# Mutating a minibinder against mitochondrial ATP synthase subunit s

The starting binder covered a largely nonpolar helical surface near the N-terminus of its target, mitochondrial ATP synthase subunit s from Oppiidae mites. The binder's 63 residues formed two helices that both lay against this surface.

Target sequence: MCSISETLIARLILTIHFTHSYLSSHYLRPDASRIETVGAERAAAEWLLKNGASVKWTQSNQWIKDYNTLALEDGKHSIKEIDATDSSITHIGFDHLKGLQSLDTFVIKSNGYIEDKALEMLGICSQSLKHLEIISCIGVTDKGVLSLTQLKNLKYLKLFDLPSVSDREKCLNHLKSGLNCDIDWKEVKPRK

Starting binder: MSEEEKAKMILRPVLAYLKRMRPIFRAMLAEALRNGGSRENIDELIYGLRIIREDMIEIEKIL

Predicted complex (target, then binder):
């Protein structure tokens, strides 16, 4: 009799609850005191780096990928690009985007925590954001994709490998009617 | 659907979740150790890594 014991199920639920609760507590919402001390751009960069994302400053060609590199910077800088590939960011921290003046490019790839709420919150940076990629994010559904029409200044939108989107063609048509940008959404080919 | 197939349908997503959590918790522990994090926070991270590992082992026995 190969069935999952109730004891094992209870353990897994507790592990998921503990890990999720820990992440939520330690993916801090913007801290007004920290923002006052170091500025909104630096506070957002700290949040991004702590969660495995990388940032690139305006007028720089170098990605800042770890906290030690950020700690060596003395000048005031503005975030131009965010690469959140393989990151653990969630919508809880997206209020950090409110302070960003120059964000041009945001790539979210291979993230298991981003859900529709995060995509809805991207409206916070709609005035500056030109380039958005959402790739391999299992928590994103049709609702989140449709919310991207609020990003009226986009020049490029890439969507790929979004397994929780049920009607890609309907979403794509809606995006095309709501946005004036280059939309790249290739179909995921069946394996084997 | 066999009981084995039902178990695998439940456990594969959980294993995938745990595989994503482990490097995140390792990175947070490394940061806490580097930056002088509180003993309580470090203990929580160590506990998290332990239960992730234990659960992954149990799931892999079934899969």
């Amino acid at each position: 009799m190969c069935s999952i014991s109730e004891t094992l199920i209870a353990r897994l639920i507790l592990t998921i609850h503990f890990t999720h609760s820990y992440l939520s507590s330690h993916y801090l919402r913007p801290d007004a005191s920290r923002i006052e001390t170091v500025g909104a751009e630096r506070a957002a960069a700290e949040w991004l780096l702590k969660n495995g994302a990388s940032v690139k400053w305006t007028q720089s060609n170098q990605w800042i990928k770890d906290y030690n590199t950020l700690a060596l910077e003395d000048g005031k800088h503005s975030i131009k690009e965010i690469d959140a590939t393989d990151s653990s960011i969630t919508h809880i921290g997206f209020d950090h985007l409110k302070g960003l003046q120059s964000l041009d490019t945001f790539v979210i790839k291979s993230n298991g925590y981003i859900e529709d709420k995060a995509l809805e919150m991207l409206g916070i940076c709609s005035q500056s954001l030109k380039h958005l990629e959402i790739i391999s994010c299992i928590g994103v559904t049709d609702k989140g994709v449709l919310s991207l029409t609020q990003l009226k200044n986009l020049k490029y939108l890439k969507l790929f490998d979004l397994p929780s989107v049920s009607d890609r063609e309907k979403c794509l048509n809606h995006l095309k009617s709501g946005l004036n940008c280059d939309i790249d959404w290739k179909e995921v080919k069946p394996r084997k | 659907m066999s009981e084995e197939e039902k178990a695998k349908m439940i456990l594969r997503p959980v294993l995938a979740y745990l595989k994503r959590m482990r490097p995140i918790f390792r990175a947070m522990l490394a940061e806490a150790l580097r930056n002088g994090g509180s003993r309580e926070n470090i203990d929580e991270l160590i506990y998290g890594l332990r239960i992730i590992r234990e659960d992954m082992i149990e799931i892999e026995k079934i899969l």

Binder helix 1 ran past target I4, L12, I16, T19 and L23, while helix 2 met target R11, T15, F18 and Y22. Every structure and binding effect described here came from a prediction model, and none was measured. Each mutant was built from the best design so far, the current lead, and compared with it.

## 1. Positions 28 and 31

Changing M to H at position 28 and E to R at position 31, both in helix 1, gave a far better predicted binder, which became the current lead. M28 had rested on target Y22 and L23, whereas H28 lay against Y27 and N51. E31 had only grazed target K50. R31 packed against target N51 and G52 and hydrogen-bonded to the N51 backbone and to S88. Binder R20 also gained a bond to the target Y113 backbone. Arginine's reach and hydrogen-bond donors plausibly suited this polar region, though the two mutations shared the credit.

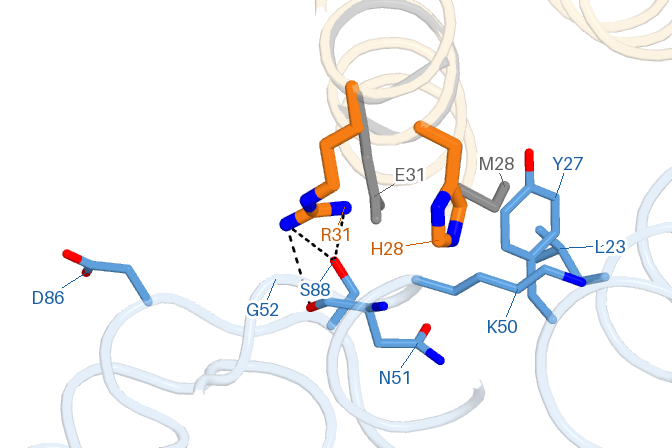
M to H at 28 and E to R at 31 near target Y27, N51 and S88, with the old binder overlaid on the new pose (old side chains gray, new orange, target blue). Here and below, any dashes link polar atoms that lie close in one sampled model; the text counts only contacts that most of the models share.

## 2. Positions 20 and 31

With R to W at position 20 and R to Q at position 31, the mutant scored below the current lead. W20 lost the bond to the target Y113 backbone and found no stable partner. The shorter Q31 merely brushed target K50, N51 and G52. Either loss could have been responsible.

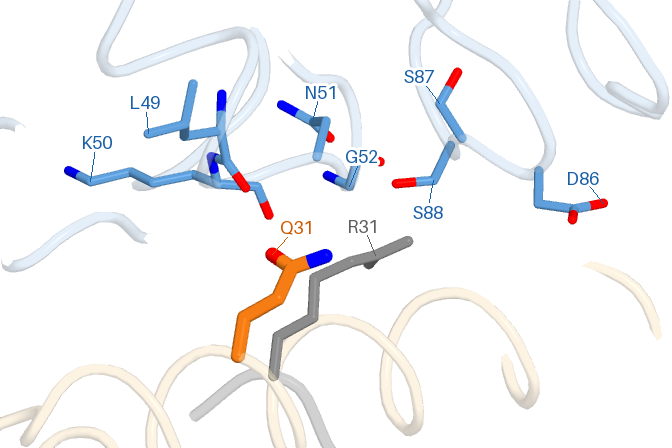
R to Q at 31 near target K50, N51 and G52.

## 3. Positions 20 and 31

Pairing R to Y at position 20 with R to H at position 31 underperformed in silico. Y20 made no lasting contact. H31 still lay against target N51 and G52 and bonded to the D86 backbone, but lacked arginine's bonds to N51 and S88. Ring side chains apparently could not replace this pair of long, flexible donors.

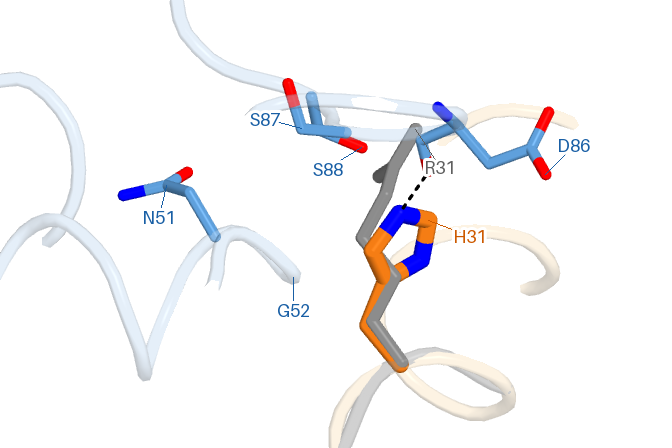
R to H at 31 near target N51, G52 and D86, with the old binder overlaid on the new pose.

## 4. Positions 28 and 52

H to L at position 28, together with I to Q at position 52 in helix 2, was predicted to be severely damaging. L28 gave up the packing against target Y27 and N51, while Q52 replaced packing on target T19 with a hydrogen bond. Binder Y17 lost its bonds to target T19 and H20, and binder R20 its bond to Y113, suggesting a wider disturbance of helix 1.

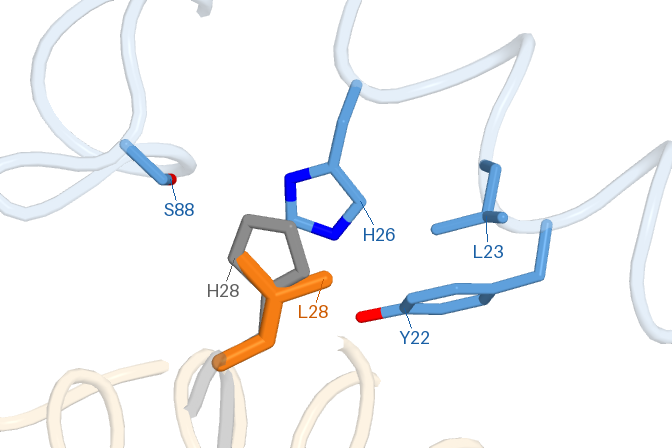
H to L at 28 near target Y22, L23 and S88, with the old binder overlaid on the new pose.

## 5. Position 10

I to L at position 10 was predicted to be neutral, and the lead stayed unchanged. This helix 1 isoleucine had only skimmed target I4, so little was probably lost when leucine made no steady contact.

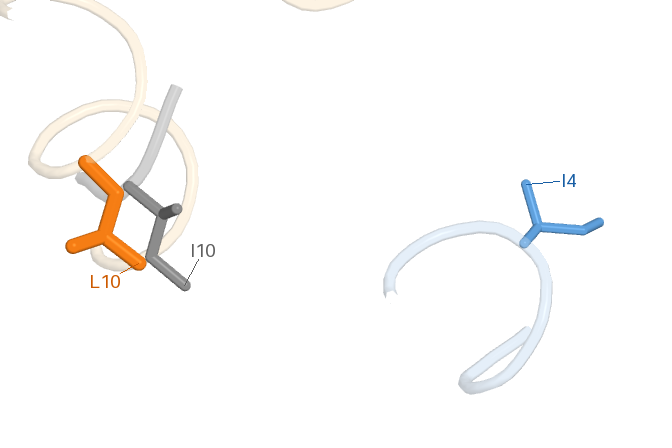
I to L at 10 beside target I4.

## 6. Positions 31 and 41

The mutant carrying R to D at position 31 and N to D at position 41 scored far below the current lead. Neither aspartate held a contact. The bonds from R31 to target N51 and S88 disappeared, as did those from N41, in helix 2, to target Y22 and Y27. Short and negative, aspartate could not donate to a backbone carbonyl as arginine could, a plausible part of the penalty.

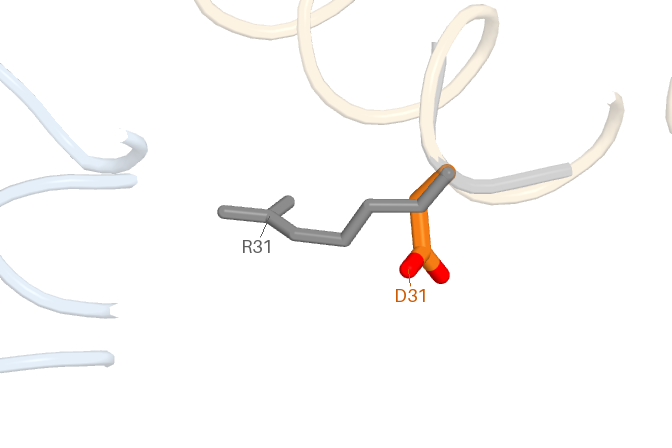
R to D at 31, with the old binder overlaid on the new pose and no target residue close enough to draw.

## 7. Position 17

Y to W at position 17, in helix 1, produced a poorer predicted binder. Tyrosine had packed against target I16 and hydrogen-bonded to T19 and the backbones of I16 and H20. Tryptophan lay against I16 and H20 and kept the T19 bond, but lost both backbone bonds. Extra ring surface seemed a poor substitute for the hydroxyl.

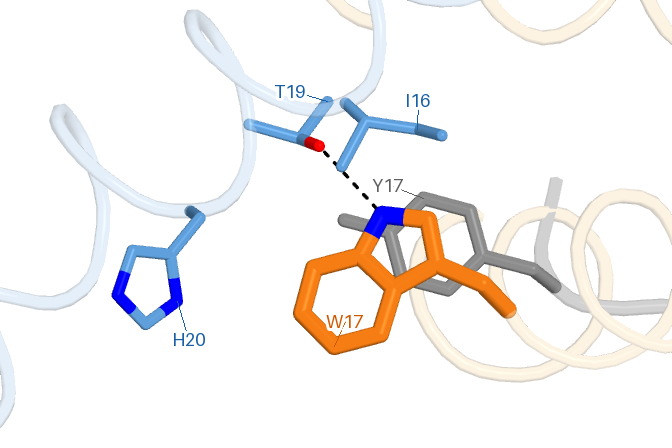
Y to W at 17 among target I16, T19 and H20.

## 8. Position 10

I to Y at position 10 scored level with the current lead and was not kept. The faint contact with target I4 vanished and the ring found no replacement, again suggesting a peripheral position.

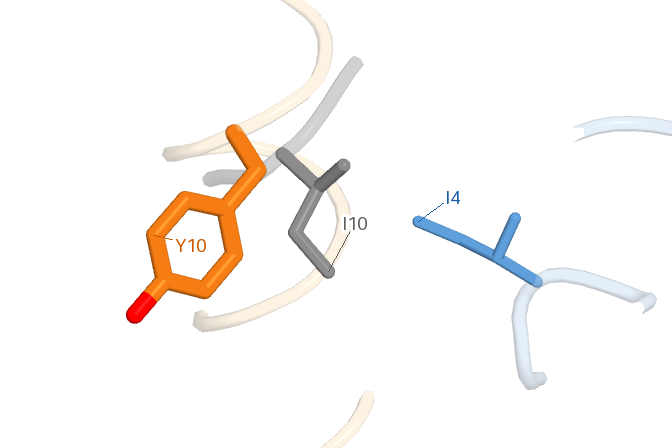
I to Y at 10 beside target I4.

## 9. Positions 41 and 44

Combining N to D at position 41 with E to M at position 44 outperformed the current lead in silico, and both mutations were carried forward. D41 preserved the hydrogen bonds to target Y22 and Y27 and added packing on Y27. E44 had touched only target Y22, whereas M44 reached F18 too. A flexible, nonpolar side chain plausibly suited these rings better than a charged one. Neither mutation was isolated, but aspartate at 41 was evidently workable, casting suspicion on D31 in mutant 6.

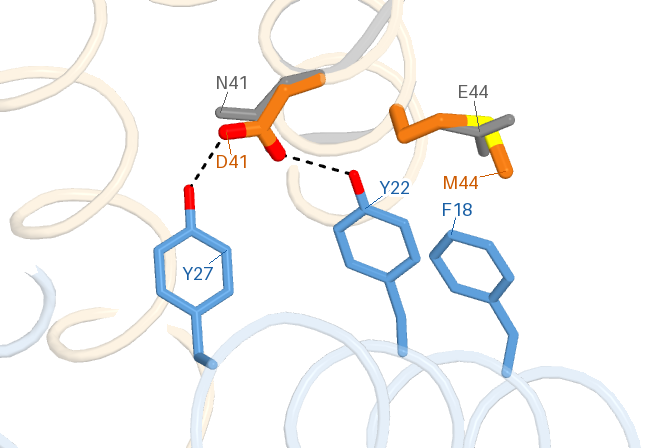
N to D at 41 and E to M at 44 against target F18, Y22 and Y27.

## 10. Positions 4 and 62

E to Q at position 4 and I to H at position 62 were predicted to be tolerated, without displacing the lead. Near the binder's termini, position 4 had no stable partner in either form, and position 62 only grazed target L8. Binder E58 gained packing on L8, to no evident benefit.

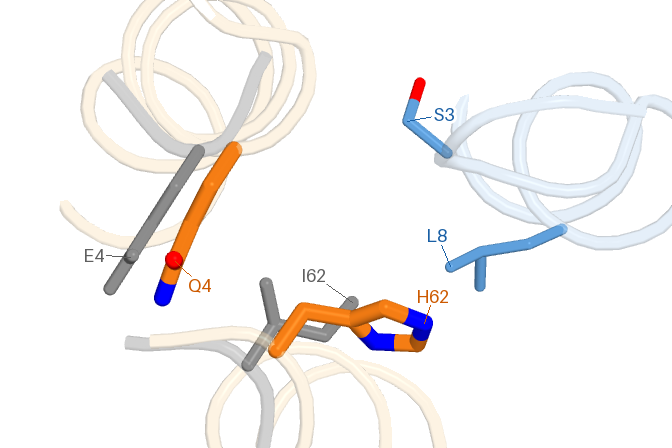
E to Q at 4 and I to H at 62, with target S3 and L8.

## 11. Positions 11 and 51

L to I at position 11 plus I to L at position 51 left predicted binding about the same, and neither was retained. Binder position 11 still met target I4, and position 51 still met target T15 and F18. Both sites seemed to accept either nonpolar isomer.

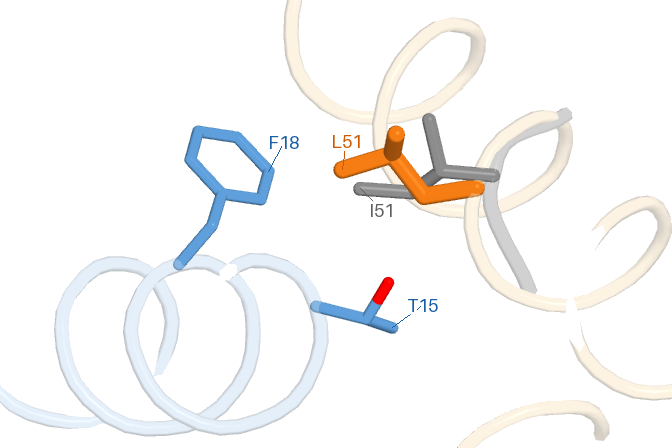
I to L at 51 against target T15 and F18.

## 12. Positions 14 and 25

V to Y at position 14 with F to T at position 25 was predicted to be strongly deleterious. In helix 1, V14 had nestled against target L12 and I16, and F25 against F18, T19 and L23. The model could not place the mutant reliably, so its contacts were unknown. Crowding at 14 and lost nonpolar bulk at 25 were only possible explanations.

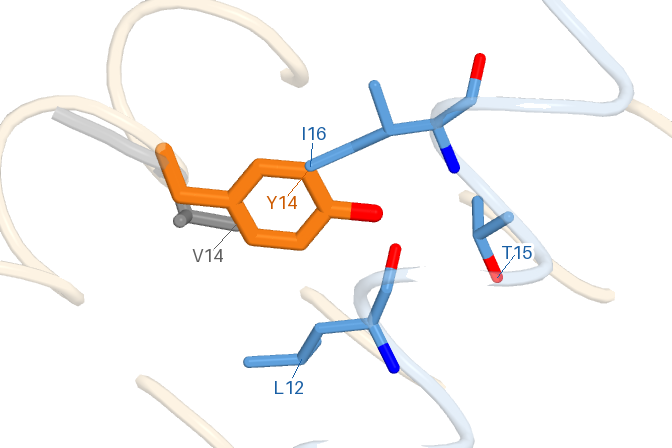
V to Y at 14 near target L12, T15 and I16, with the mutant overlaid on the earlier design's pose.

## 13. Position 44

On its own, M to Y at position 44 made a much poorer predicted binder. Tyrosine touched the same target residues, F18 and Y22, but binder D41 lost its bond and packing with target Y27. The rigid ring may have shifted this part of helix 2, although the contacts hardly explained so large a drop.

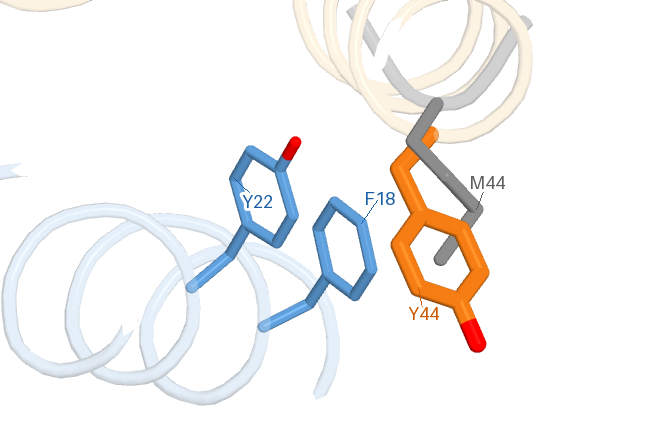
M to Y at 44 against target F18 and Y22.

## 14. Position 17

Y to V at position 17 scored below the current lead. Valine kept the packing on target I16 but could form none of tyrosine's side-chain hydrogen bonds. Binder R20, N35 and D41 also lost bonds to target Y113, N68 and Y27, respectively. As with tryptophan, the missing hydroxyl was a likely cause.

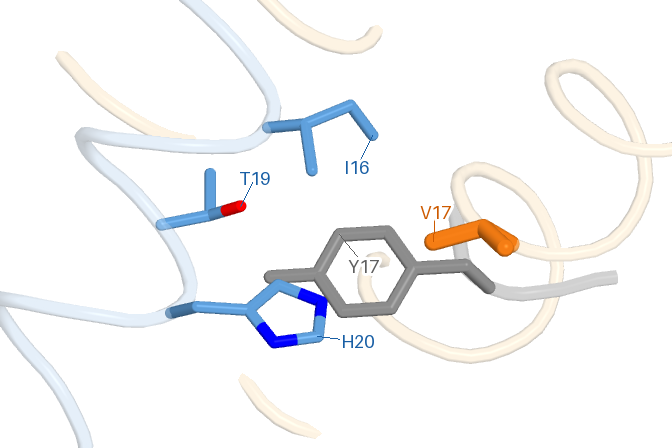
Y to V at 17 among target I16, T19 and H20.

## 15. Positions 4 and 11

E to I at position 4 and L to G at position 11 were together predicted to be neutral, so the lead stood. Binder position 4 remained unengaged, and glycine gave up the packing on target I4. Binder I10 picked up target I9, while Y17 lost its bond to the target I16 backbone. Contact with the target's N-terminal loop appeared to matter little.

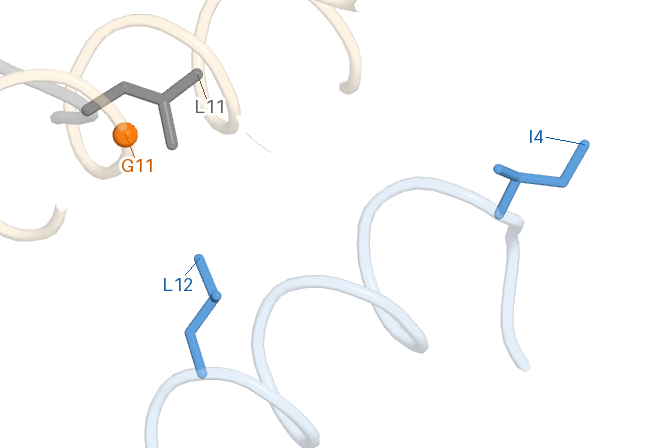
L to G at 11 near target I4 and L12.

## 16. Position 35

N to R at position 35, in helix 1, was predicted to be beneficial, and this mutant became the current lead. Asparagine had offered only a backbone hydrogen bond to target N68. Arginine kept it, bonded to target Y27 and packed against K50 and Y67. These additions apparently outweighed any repulsion from the positive charge of K50.

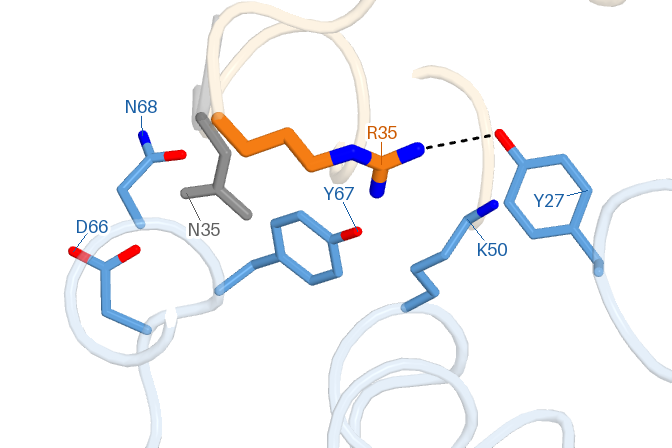
N to R at 35 among target Y27, K50, Y67 and N68.

## 17. Positions 24 and 28

With I to Y at position 24 and H to M at position 28, the mutant badly underperformed in silico. Y24 kept target L23 but lost Y113. M28 lay against target L23 and Y27, leaving N51, and binder R31 lost its bond to the N51 backbone. As in mutant 4, a nonpolar residue at 28 accompanied a large drop, hinting that histidine suited this polar border, though neither mutant isolated it.

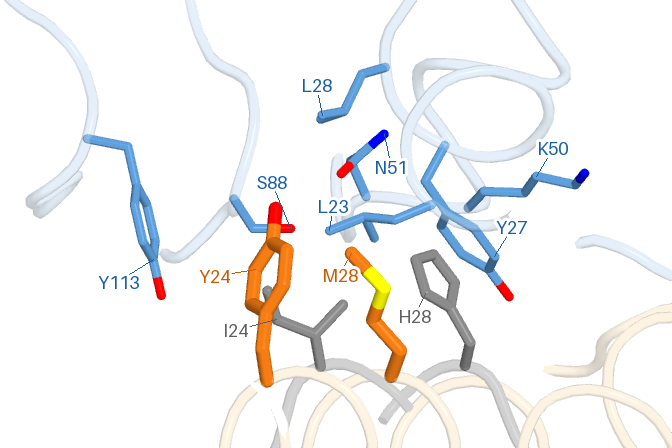
I to Y at 24 and H to M at 28 near target L23, Y27, N51 and Y113.

## 18. Positions 17 and 58

Y to L at position 17 alongside E to K at position 58 gave a poorer predicted binder. L17 retained only the packing on target I16. In helix 2, K58 pressed against target L8 and R11, which glutamate had merely brushed, bringing like charges together. Either mutation could have hurt, but the lost hydrogen bonds echoed the other position 17 mutants.

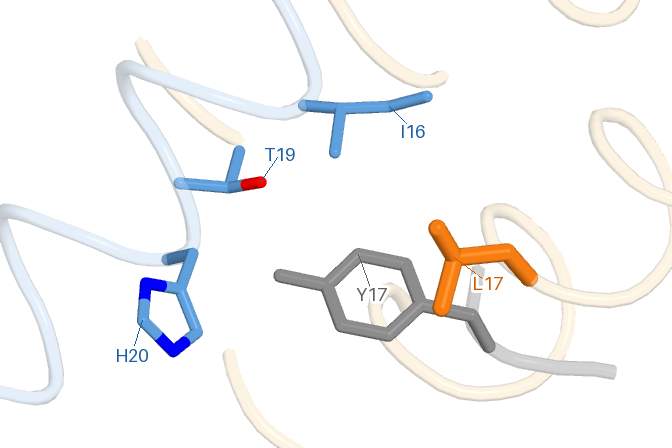
Y to L at 17 among target I16, T19 and H20.

## The final design and what the target favored

Mutant 16 was the best overall, scoring far above the start with a confidently predicted interface. It carried H28, R31, R35, D41 and M44.

Final binder: MSEEEKAKMILRPVLAYLKRMRPIFRAHLARALRRGGSREDIDMLIYGLRIIREDMIEIEKIL

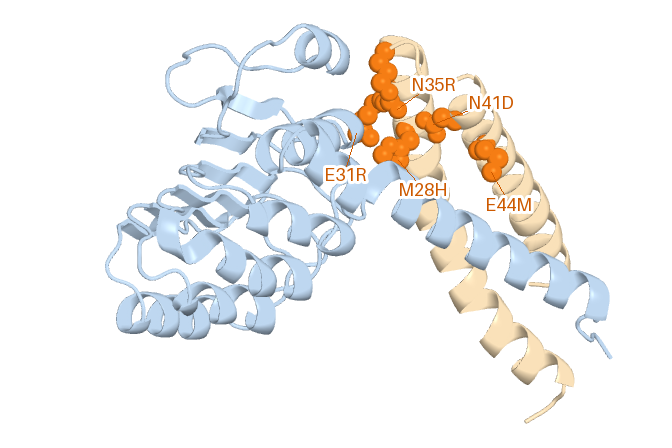
The final complex, with the target pale blue, the binder pale orange and side chains differing from the start as orange spheres.

The predictions favored a nonpolar center bordered by hydrogen bonds. Binder V14, I24, F25, M44, I51 and I52 covered the target helix from L12 to L23, with flexible methionine strongly preferred over tyrosine at 44. Binder L45, Y47, I59 and D55, which formed a salt bridge with target R11, completed this face but were never varied.

Around that center, the model favored tyrosine at binder position 17 for bonding to target T19 and the nearby backbone, and arginine at 35 for reaching target Y27, K50 and Y67. Evidence from paired mutations supported arginine at 20 toward target Y113 and E115, histidine at 28 against Y27 and N51, arginine at 31 toward N51 and S88, and a short hydrogen-bonding residue at 41 for Y22 and Y27. Binder positions 4, 10, 11 and 62 tolerated the changes tried.

The predictions argued against losing the hydroxyl at 17 or placing tyrosine at 44. Less directly, they disfavored aromatic residues at 20, shorter or acidic residues at 31, nonpolar residues at 28, and pairing a bulky residue at 14 with a small polar one at 25.